# Fitting a minibinder to a flavin reductase

This site poses a mixed chemical problem: a helical stretch bearing oily leucines lies beside loops rich in charged and polar groups. The target is a flavin reductase family protein from the Terrabacteria group, and the binder is a 66-residue miniprotein. All structures and binding outcomes here are computed predictions, not measurements.

Target sequence: MEKRAIELNRLDLQPFSAFDPDGLLLVVGESVEKANVMTIGWGTFGIMWRKPVVMAMVRPTRYTWEFISEAADFTVNWLSSDKKDALQLCGTASGRDINKFAAAGLHPVQAGKVSSPILEESVLSLECRIIYKDLLRPEQFIDPLLELHYGQKDYHGLFYGEVVAATGTSAFLRKDEKDCTALHAD

Starting binder: RVNKRGRPIIINTVKLPPKDPASGTLLYAIGVFEKRGADDDYPLVEIVFATVPDEAALEAVVDELR

Modelled complex:
């Protein structure tokens, strides 16, 4: 499966199937040798501040917090459907206890634009520079049922990463009818 | 703890404004989460709403859901 750099205006993502049900891999670290991986099942992406942005959510109780809370960047990595066991391992085990990369058969490699590595096994990797962060404030929950997710009062940190590079397979290239038929001047 | 199918669960509760404040009853939403492994990342599988006279009665409802 051949990967290439994808121009961000050609990137085709499915927002409501990307994170759920299998999750994506959040990787944070200073280098390939000093990095952590975690499966994330919640997040968003879109345009904010006129930039392409991925928002990743991390509870302060997770080992990943020790990496991301002061990090400059992170990567978000899609795996193919035959890697669901790796996604489950990275979502259920703590990097405090085991080397998740080795246990899940994942090989971090140096990213092009950020310190956090990308994954050799990914079918798409986004390199994200953190430009804003916040904490969920429970007094701002308009729907009180959102509190059900926070029985331990472990409200997520919100990490907004500007996408500065994308590397993936052709499955993530936008199909544009202008590109598939005779081009028009517009 | 485990559910009736042998899966570990977590129960969280949220106190809601009562539908009838004059009744003196308490209203709760009760979230049932199914543990996926050794960590605290659980999907929410059920929400139950309960009107109860006090916190002891809430605990009895929670025990029935386990």
């Amino acid at each position: 499966m051949e990967k290439r750099a994808i121009e961000l205006n050609r990137l085709d993502l499915q927002p409501f199937s990307a994170f759920d049900p299998d999750g994506l891999l959040l990787v944070v670290g200073e280098s390939v040798e000093k990095a952590n991986v975690m499966t994330i099942g919640w997040g968003t992406f879109g345009i904010m501040w006129r930039k392409p942005v991925v928002m990743a959510m991390v509870r302060p109780t997770r080992y990943t917090w020790e990496f991301i809370s002061e990090a400059a960047d992170f990567t978000v990595n899609w795996l193919s459907s035959d890697k669901k066991d790796a996604l489950q391992l990275c979502g259920t085990a703590s990097g405090r206890d085991i080397n998740k990369f080795a246990a899940a058969g994942l090989h971090p490699v140096q990213a092009g634009k950020v310190s956090s590595p990308i994954l050799e096994e990914s079918v798409l990797s986004l390199e994200c520079r953190i430009i804003y962060k916040d904490l969920l404030r429970p007094e701002q929950f308009i729907d009180p049922l959102l509190e059900l997710h926070y029985g331990q009062k472990d409200y997520h940190g919100l990490f907004y990463g500007e996408v500065v590079a994308a590397t993936g397979t052709s499955a993530f290239l936008r199909k544009d009818e202008k590109d598939c038929t005779a081009l028009h001047a517009d | 703890r485990v559910n009736k199918r042998g899966r570990p669960i977590i129960i969280n509760t949220v106190k809601l404004p009562p539908k009838d404040p004059a009744s003196g009853t308490l209203l709760y939403a009760i979230g049932v989460f199914e543990k996926r492994g050794a960590d605290d990342d659980y999907p929410l599988v059920e929400i139950v709403f309960a009107t109860v006279p006090d916190e002891a009665a809430l605990e009895a409802v929670v025990d029935e859901l386990r």

Each candidate is made from the incumbent, the best design so far, and compared with it. Substitutions are always in the binder and carry forward only when a candidate takes over.

## The strands facing the target's helix

Glycine 31, in the second strand, grazes target Leu148. Glycine 31 to valine: keep or toss? Toss; predicted binding worsens greatly. No reliable bound arrangement emerges, perhaps because a branched side chain has no room here.

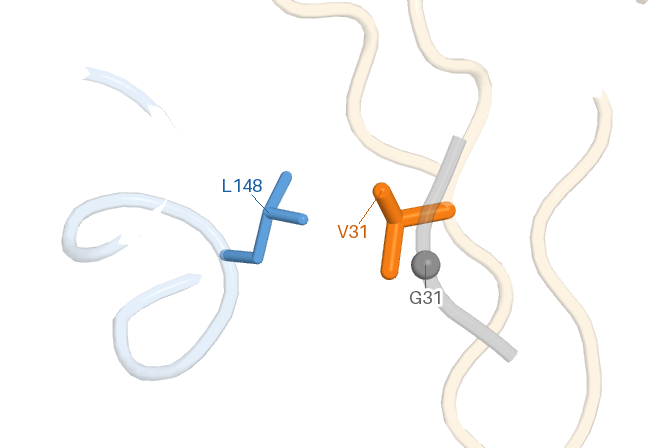
Glycine 31 to valine beside target Leu148, with the old side chain gray, the new one orange and target residues blue. Dashes in these pictures mark polar contacts in a single prediction; a bond that most other predictions lack is treated as absent in the text.

The next candidate changes leucine 16 to arginine, phenylalanine 33 to tyrosine and alanine 38 to threonine. Loop residue Leu16 rests on target Pro144, strand residue Phe33 covers target Leu148 and His149, and loop residue Ala38 brushes target Thr92. If built, would it beat the incumbent? Probably not; it is predicted to fall far short. Its placement is uncertain, and added polarity at oily contacts may be responsible.

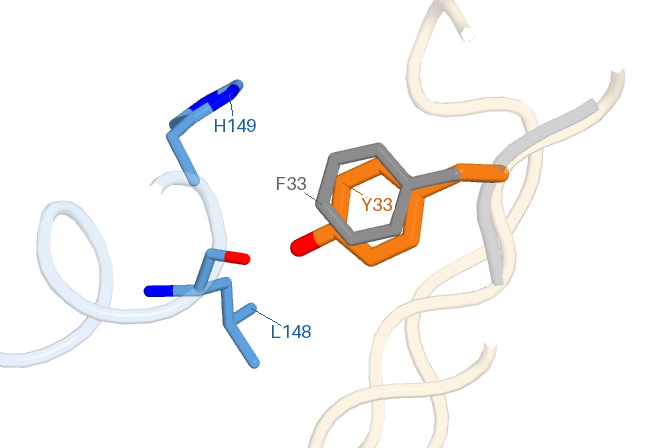
Phenylalanine 33 to tyrosine, overlaid on the earlier pose, with target Leu148 and His149.

In the first strand, Asn12 hydrogen-bonds to the backbone of target Leu148, and Val14 lies against target Glu147 and Leu148. Loop residue Asp39 forms a salt bridge with target Arg62 and a backbone bond with target Thr92. Is a candidate with asparagine 12 to phenylalanine, valine 14 to lysine and aspartate 39 to tyrosine stronger or weaker? Weaker, by prediction. It finds no dependable position, possibly because it gives up both polar and nonpolar anchors.

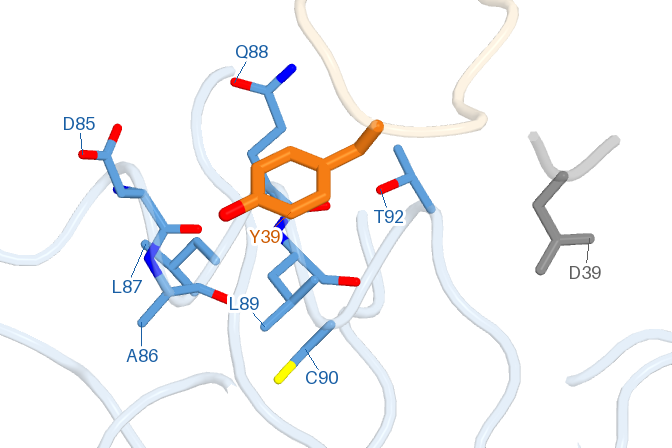
Aspartate 39 to tyrosine, overlaid on the earlier pose, with target Asp85 through Cys90 and Thr92.

Besides its hydrogen bond, Asn12 presses against target Leu148 and Gly151. Does asparagine 12 to aspartate weaken the interaction? Yes, the modelled interaction weakens. Only the Gly151 contact remains, probably because aspartate's side chain cannot donate a hydrogen bond to a backbone carbonyl.

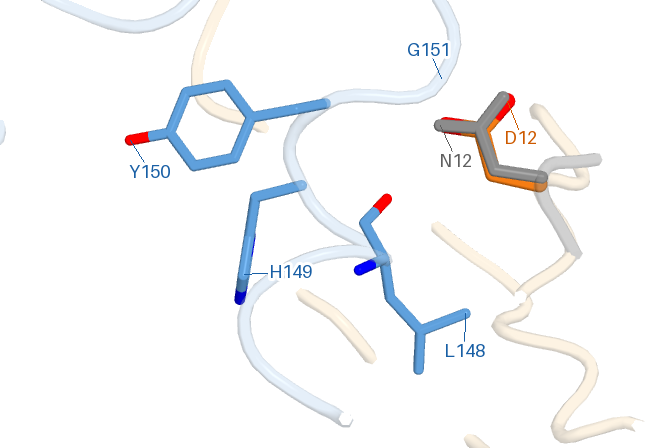
Asparagine 12 to aspartate, with target Leu148 through Gly151.

Among the strands, Ala29 skims target Leu145 and Leu148, Phe33 covers target Leu148 and His149, and Leu44 just reaches that histidine. Alanine 29 to aspartate, phenylalanine 33 to valine and leucine 44 to phenylalanine: keep or toss? Toss; computed binding is far worse. No convincing complex forms. Burying a charge against leucines could be costly, though no substitution is isolated.

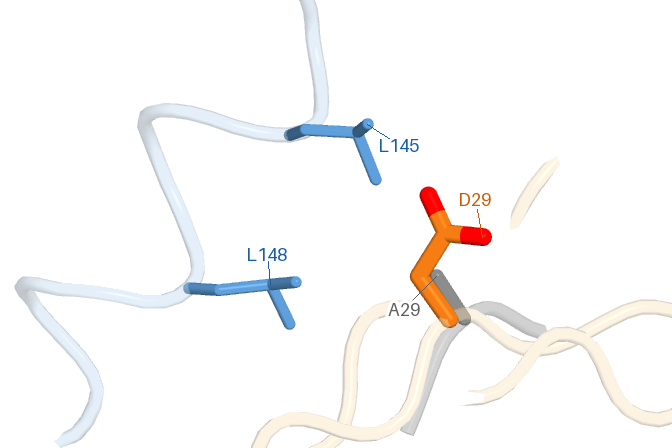
Alanine 29 to aspartate, with target Leu145 and Leu148.

## The first strand and the binder's loops

Asn12 bonds to the backbone of target Leu148, while loop residue Arg36 and strand residue Leu44 lightly touch target Thr92 and His149, respectively. Would a candidate built with asparagine 12 to arginine, arginine 36 to asparagine and leucine 44 to methionine beat the incumbent? Probably not; they are predicted to be about even, so the incumbent stays.

Arg12 rests on target Leu148 but approaches the like charge of target Arg59. Asn36 grazes target Gln88, and Met44 grazes target Leu148. New contacts from binder Asp40 to target Arg59 and Arg62 may offset the lost hydrogen bond.

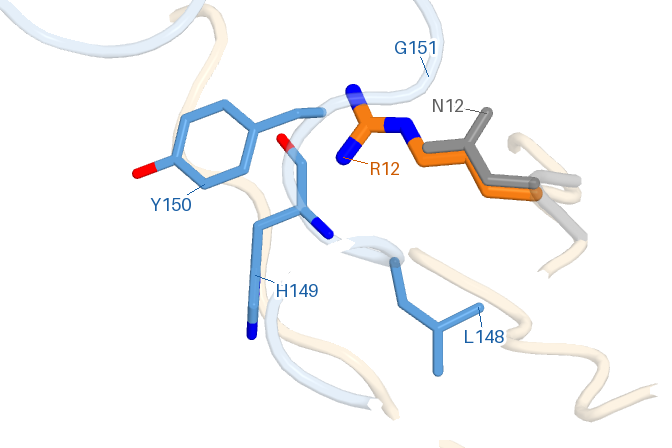
Asparagine 12 to arginine, with target Leu148 through Gly151.

Val14 sits against target Glu147 and Leu148. Does valine 14 to isoleucine make a stronger or weaker binder? Stronger, as modelled, and it becomes the incumbent. Ile14 also reaches target Leu145, so its extra carbon plausibly buries more oily surface. Elsewhere, binder Ala38 meets target Asp22, while binder Asp39 touches target Thr39 and bonds to the backbone of target Gly41.

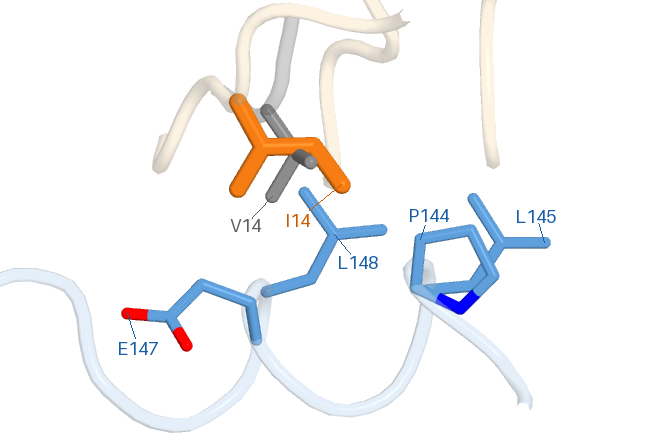
Valine 14 to isoleucine, with target Pro144, Leu145, Glu147 and Leu148.

Ile14 now spans target Leu145, Glu147 and Leu148, whereas Ala60 and Val62, in the binder's helix, make no lasting contact. Do isoleucine 14 to valine, alanine 60 to arginine and valine 62 to isoleucine weaken the interaction? Yes, it is predicted to weaken. The binder shifts, Val14 trades target Leu145 for Pro144, and the newly gained loop contacts vanish, which may explain the decline. Both helix positions stay off the interface.

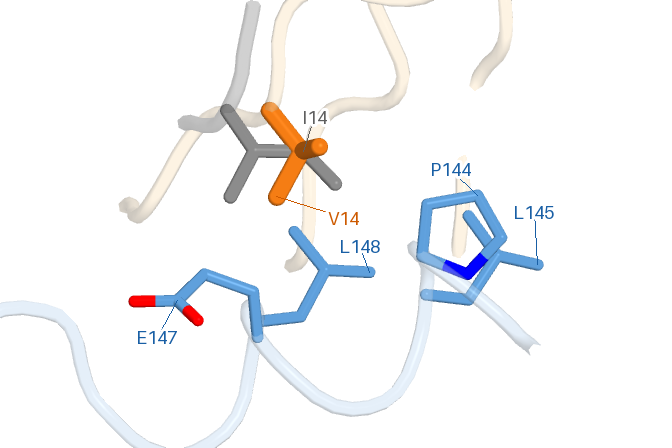
Isoleucine 14 to valine, with target Pro144, Leu145, Glu147 and Leu148.

Neither Arg36 nor third-strand Pro43 steadily touches the target. Arginine 36 to threonine with proline 43 to glutamine: keep or toss? Toss; expected binding drops sharply. Thr36 brushes target Thr92, and Gln43 stays clear. The binder moves, gaining contacts with target Gln152, Glu147 and Thr92 while losing those with Asp22, Thr39 and Gly41. That exchange does not obviously explain so large a drop.

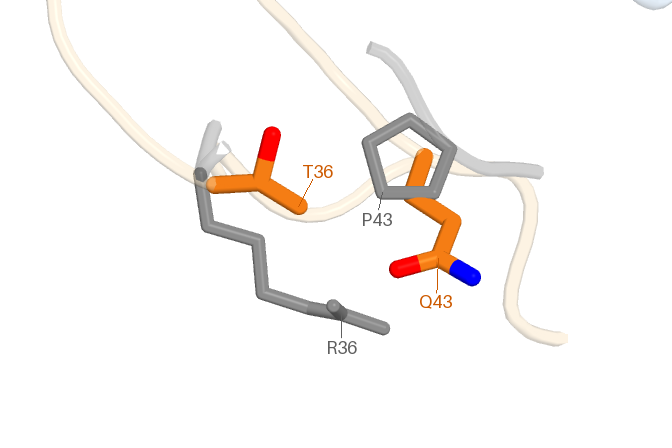
Arginine 36 to threonine and proline 43 to glutamine, with the old binder overlaid on the new pose and no target residue near enough to draw.

Suppose only arginine 36 to threonine were made, replacing a residue with no steady partner. Would it beat the incumbent? Probably not; predicted binding falls far short. The binder cannot be placed reliably, and the contacts offer no explanation.

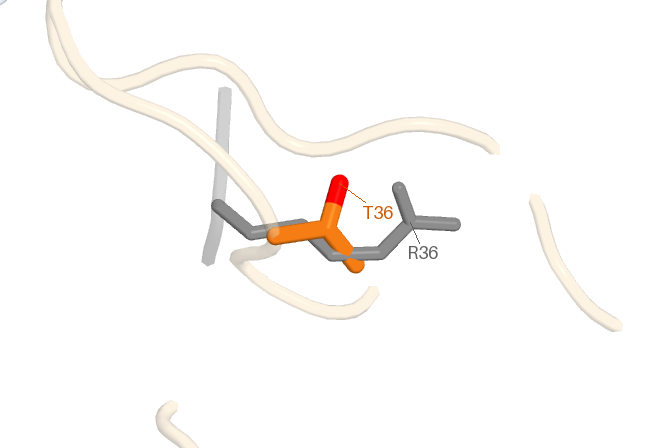
Arginine 36 to threonine, overlaid on the earlier pose, with no target residue near enough to draw.

Loop residues Arg7 and Arg36 lack steady partners, while Ile14 lies on the target's helix. Is a candidate with arginine 7 to lysine, isoleucine 14 to valine and arginine 36 to threonine stronger or weaker? Neither; it is computed to be about on par, and the incumbent stays. Lys7 remains free, Val14 loses target Leu145, and Thr36 skims target Gln88. The effect of Thr36 apparently depends on the surrounding sequence.

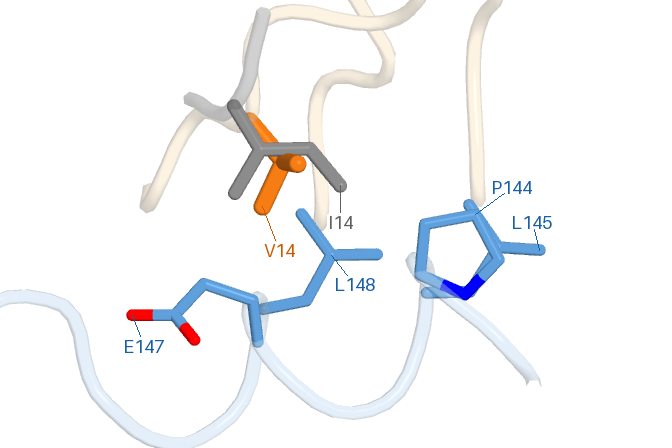
Isoleucine 14 to valine beside target Pro144, Leu145, Glu147 and Leu148.

Ile14 and Phe33 share target Leu148, Phe33 also covers target His149, and Val62 is off the interface. Do isoleucine 14 to valine, phenylalanine 33 to asparagine and valine 62 to isoleucine weaken the interaction? No, the modelled interaction tightens, and all three enter the incumbent.

The binder resettles, with Asn33 bonding to the backbone of target Leu148 in place of Asn12. Val14 trades target Leu145 for Pro144, Leu16 picks up that leucine, and Ile10 gains target Gly151 and Gln152. Ile62 makes no steady contact. Asparagine's amide may favor this new seating, but it is never tested alone.

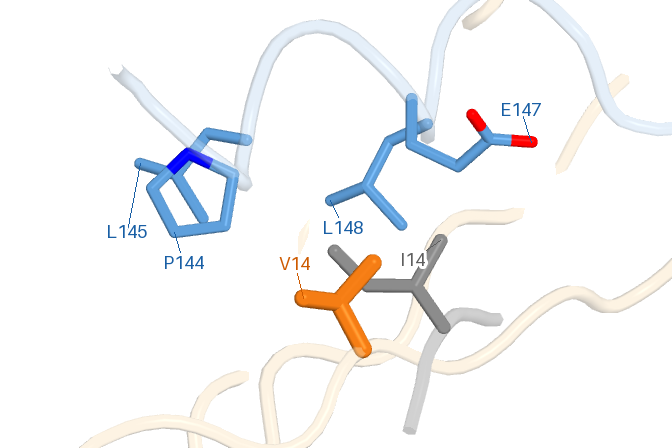
Isoleucine 14 to valine near target Pro144, Leu145, Glu147 and Leu148.

## The acidic loop and the third strand

The backbone of binder Asp40 now bonds to target Thr61 and Gln152. In the third strand, Leu44 covers target Leu148 and His149, and Phe49 meets target Leu145. Aspartate 40 to proline, leucine 44 to isoleucine and phenylalanine 49 to leucine: keep or toss? Toss; predicted binding is much worse. In a shifted pose, Pro40 lies against target Met38, Thr39 and Gly91, Ile44 keeps the same partners, and Leu49 loses contact. Proline's missing backbone NH and the smaller side chain at 49 could both contribute.

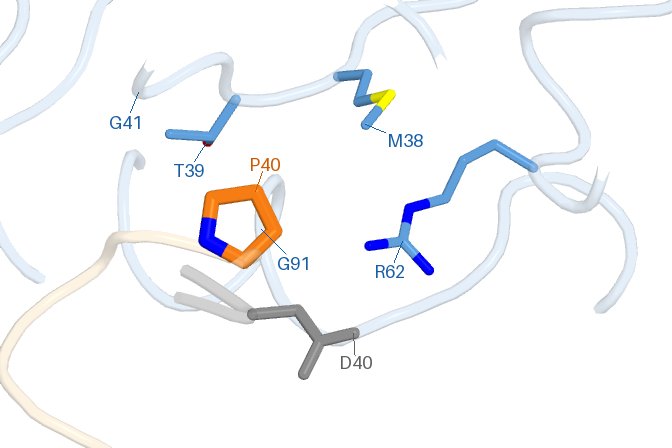
Aspartate 40 to proline, with the old binder overlaid on the new pose near target Met38, Thr39, Arg62 and Gly91.

Binder Ala38 pairs backbone to backbone with target Thr92, and Leu44 rests on target Leu148 and His149. If built, would alanine 38 to leucine with leucine 44 to asparagine beat the incumbent? Probably not; it is expected to bind far more weakly. Leu38 lies along target Thr92 to Ser94 and bonds through its backbone to target Arg62. However, Asn44 disengages and the shifted binder loses its Asn33 hydrogen bond, suggesting a poorer hold on the helix.

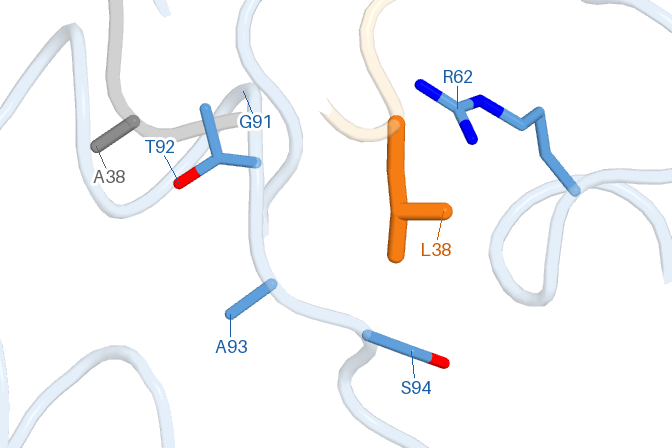
Alanine 38 to leucine, with the old binder overlaid on the new pose near target Arg62 and Gly91 through Ser94.

First-strand Ile10 touches target Gly151 and Gln152, Asp39 engages target Arg62, Tyr63 and Ser94, and Leu44 covers target Leu148 and His149. Do isoleucine 10 to threonine, aspartate 39 to leucine and leucine 44 to phenylalanine make a stronger or weaker binder? Far weaker, by prediction. The binder moves, and although Phe44 retains its partners, Thr10 loses contact and Leu39 only grazes target Gly91. Losing the aspartate's salt bridge and hydrogen bonds is a likely contributor.

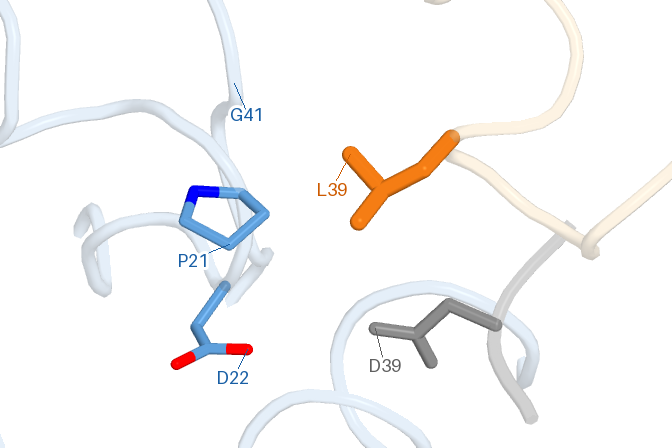
Aspartate 39 to leucine, with the old binder overlaid on the new pose near target Pro21, Asp22 and Gly41.

In this incumbent too, Arg36 and Pro43 lack steady partners. Do arginine 36 to threonine and proline 43 to glutamine weaken the interaction? No, the computed interaction tightens, and both are kept. Thr36 brushes target Thr92, and Gln43 brushes target Arg59. Binder Asn12 gains contact with target Leu148, while binder Asp40 loses its bond to target Thr61. These small changes explain little. Since the same pair fares badly on the previous incumbent, its effect may depend on how the binder is seated.

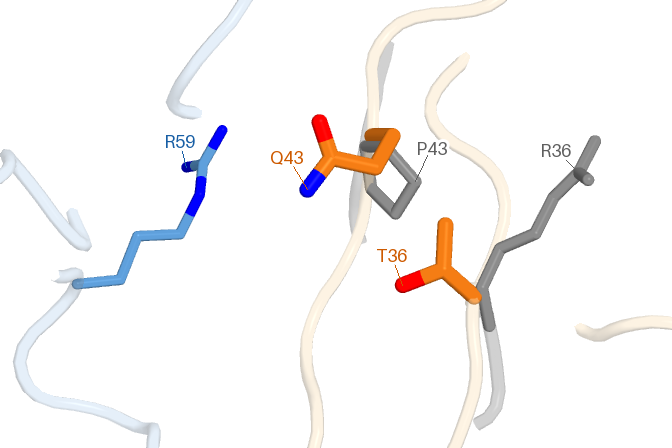
Arginine 36 to threonine and proline 43 to glutamine, with target Arg59.

## The whole interface

This last candidate is the best overall, with a confidently modelled interface and far better predicted binding than the start. It carries phenylalanine 33 to asparagine, arginine 36 to threonine, proline 43 to glutamine and valine 62 to isoleucine, with position 14 back to valine.

Final binder: RVNKRGRPIIINTVKLPPKDPASGTLLYAIGVNEKTGADDDYQLVEIVFATVPDEAALEAVIDELR

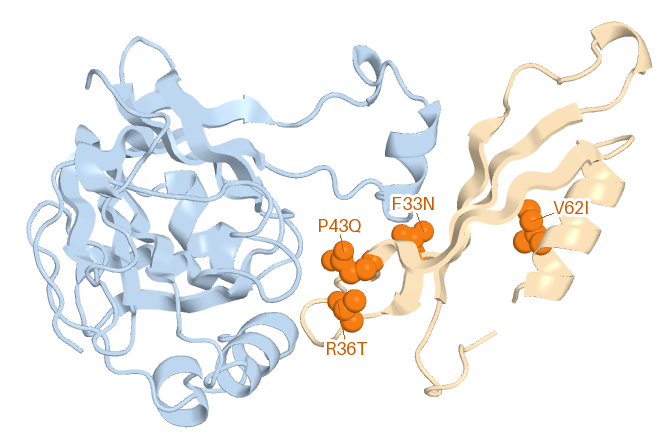
The final complex, with the target pale blue, the binder pale orange and side chains that differ from the start as orange spheres.

What does this target want from a binder? The predictions favor nonpolar side chains at binder positions 14, 16, 44, 47 and 49 over target Pro144, Leu145 and Leu148, with Ile10 against target Gly151 and Gln152. Alongside them, binder amides Asn12 and Asn33 bond to the backbone of target Glu147 and Leu148, respectively.

They also favor an acidic binder loop. Asp39 pairs with target Arg62 and Arg96, and Asp41 with target Arg59 and Arg62, despite the nearby like charge of target Asp154. The backbones of binder Ala38 and Asp40 hold target Thr92 and Gln152.

The predictions argue against valine at binder position 31 and aspartate at 12. Less certainly, because these come in combinations, they disfavor new charges facing the leucine patch, proline at 40, asparagine at 44 and replacing Asp39. Substitutions at peripheral positions such as 36 and 43 are worth reassessing whenever the pose changes.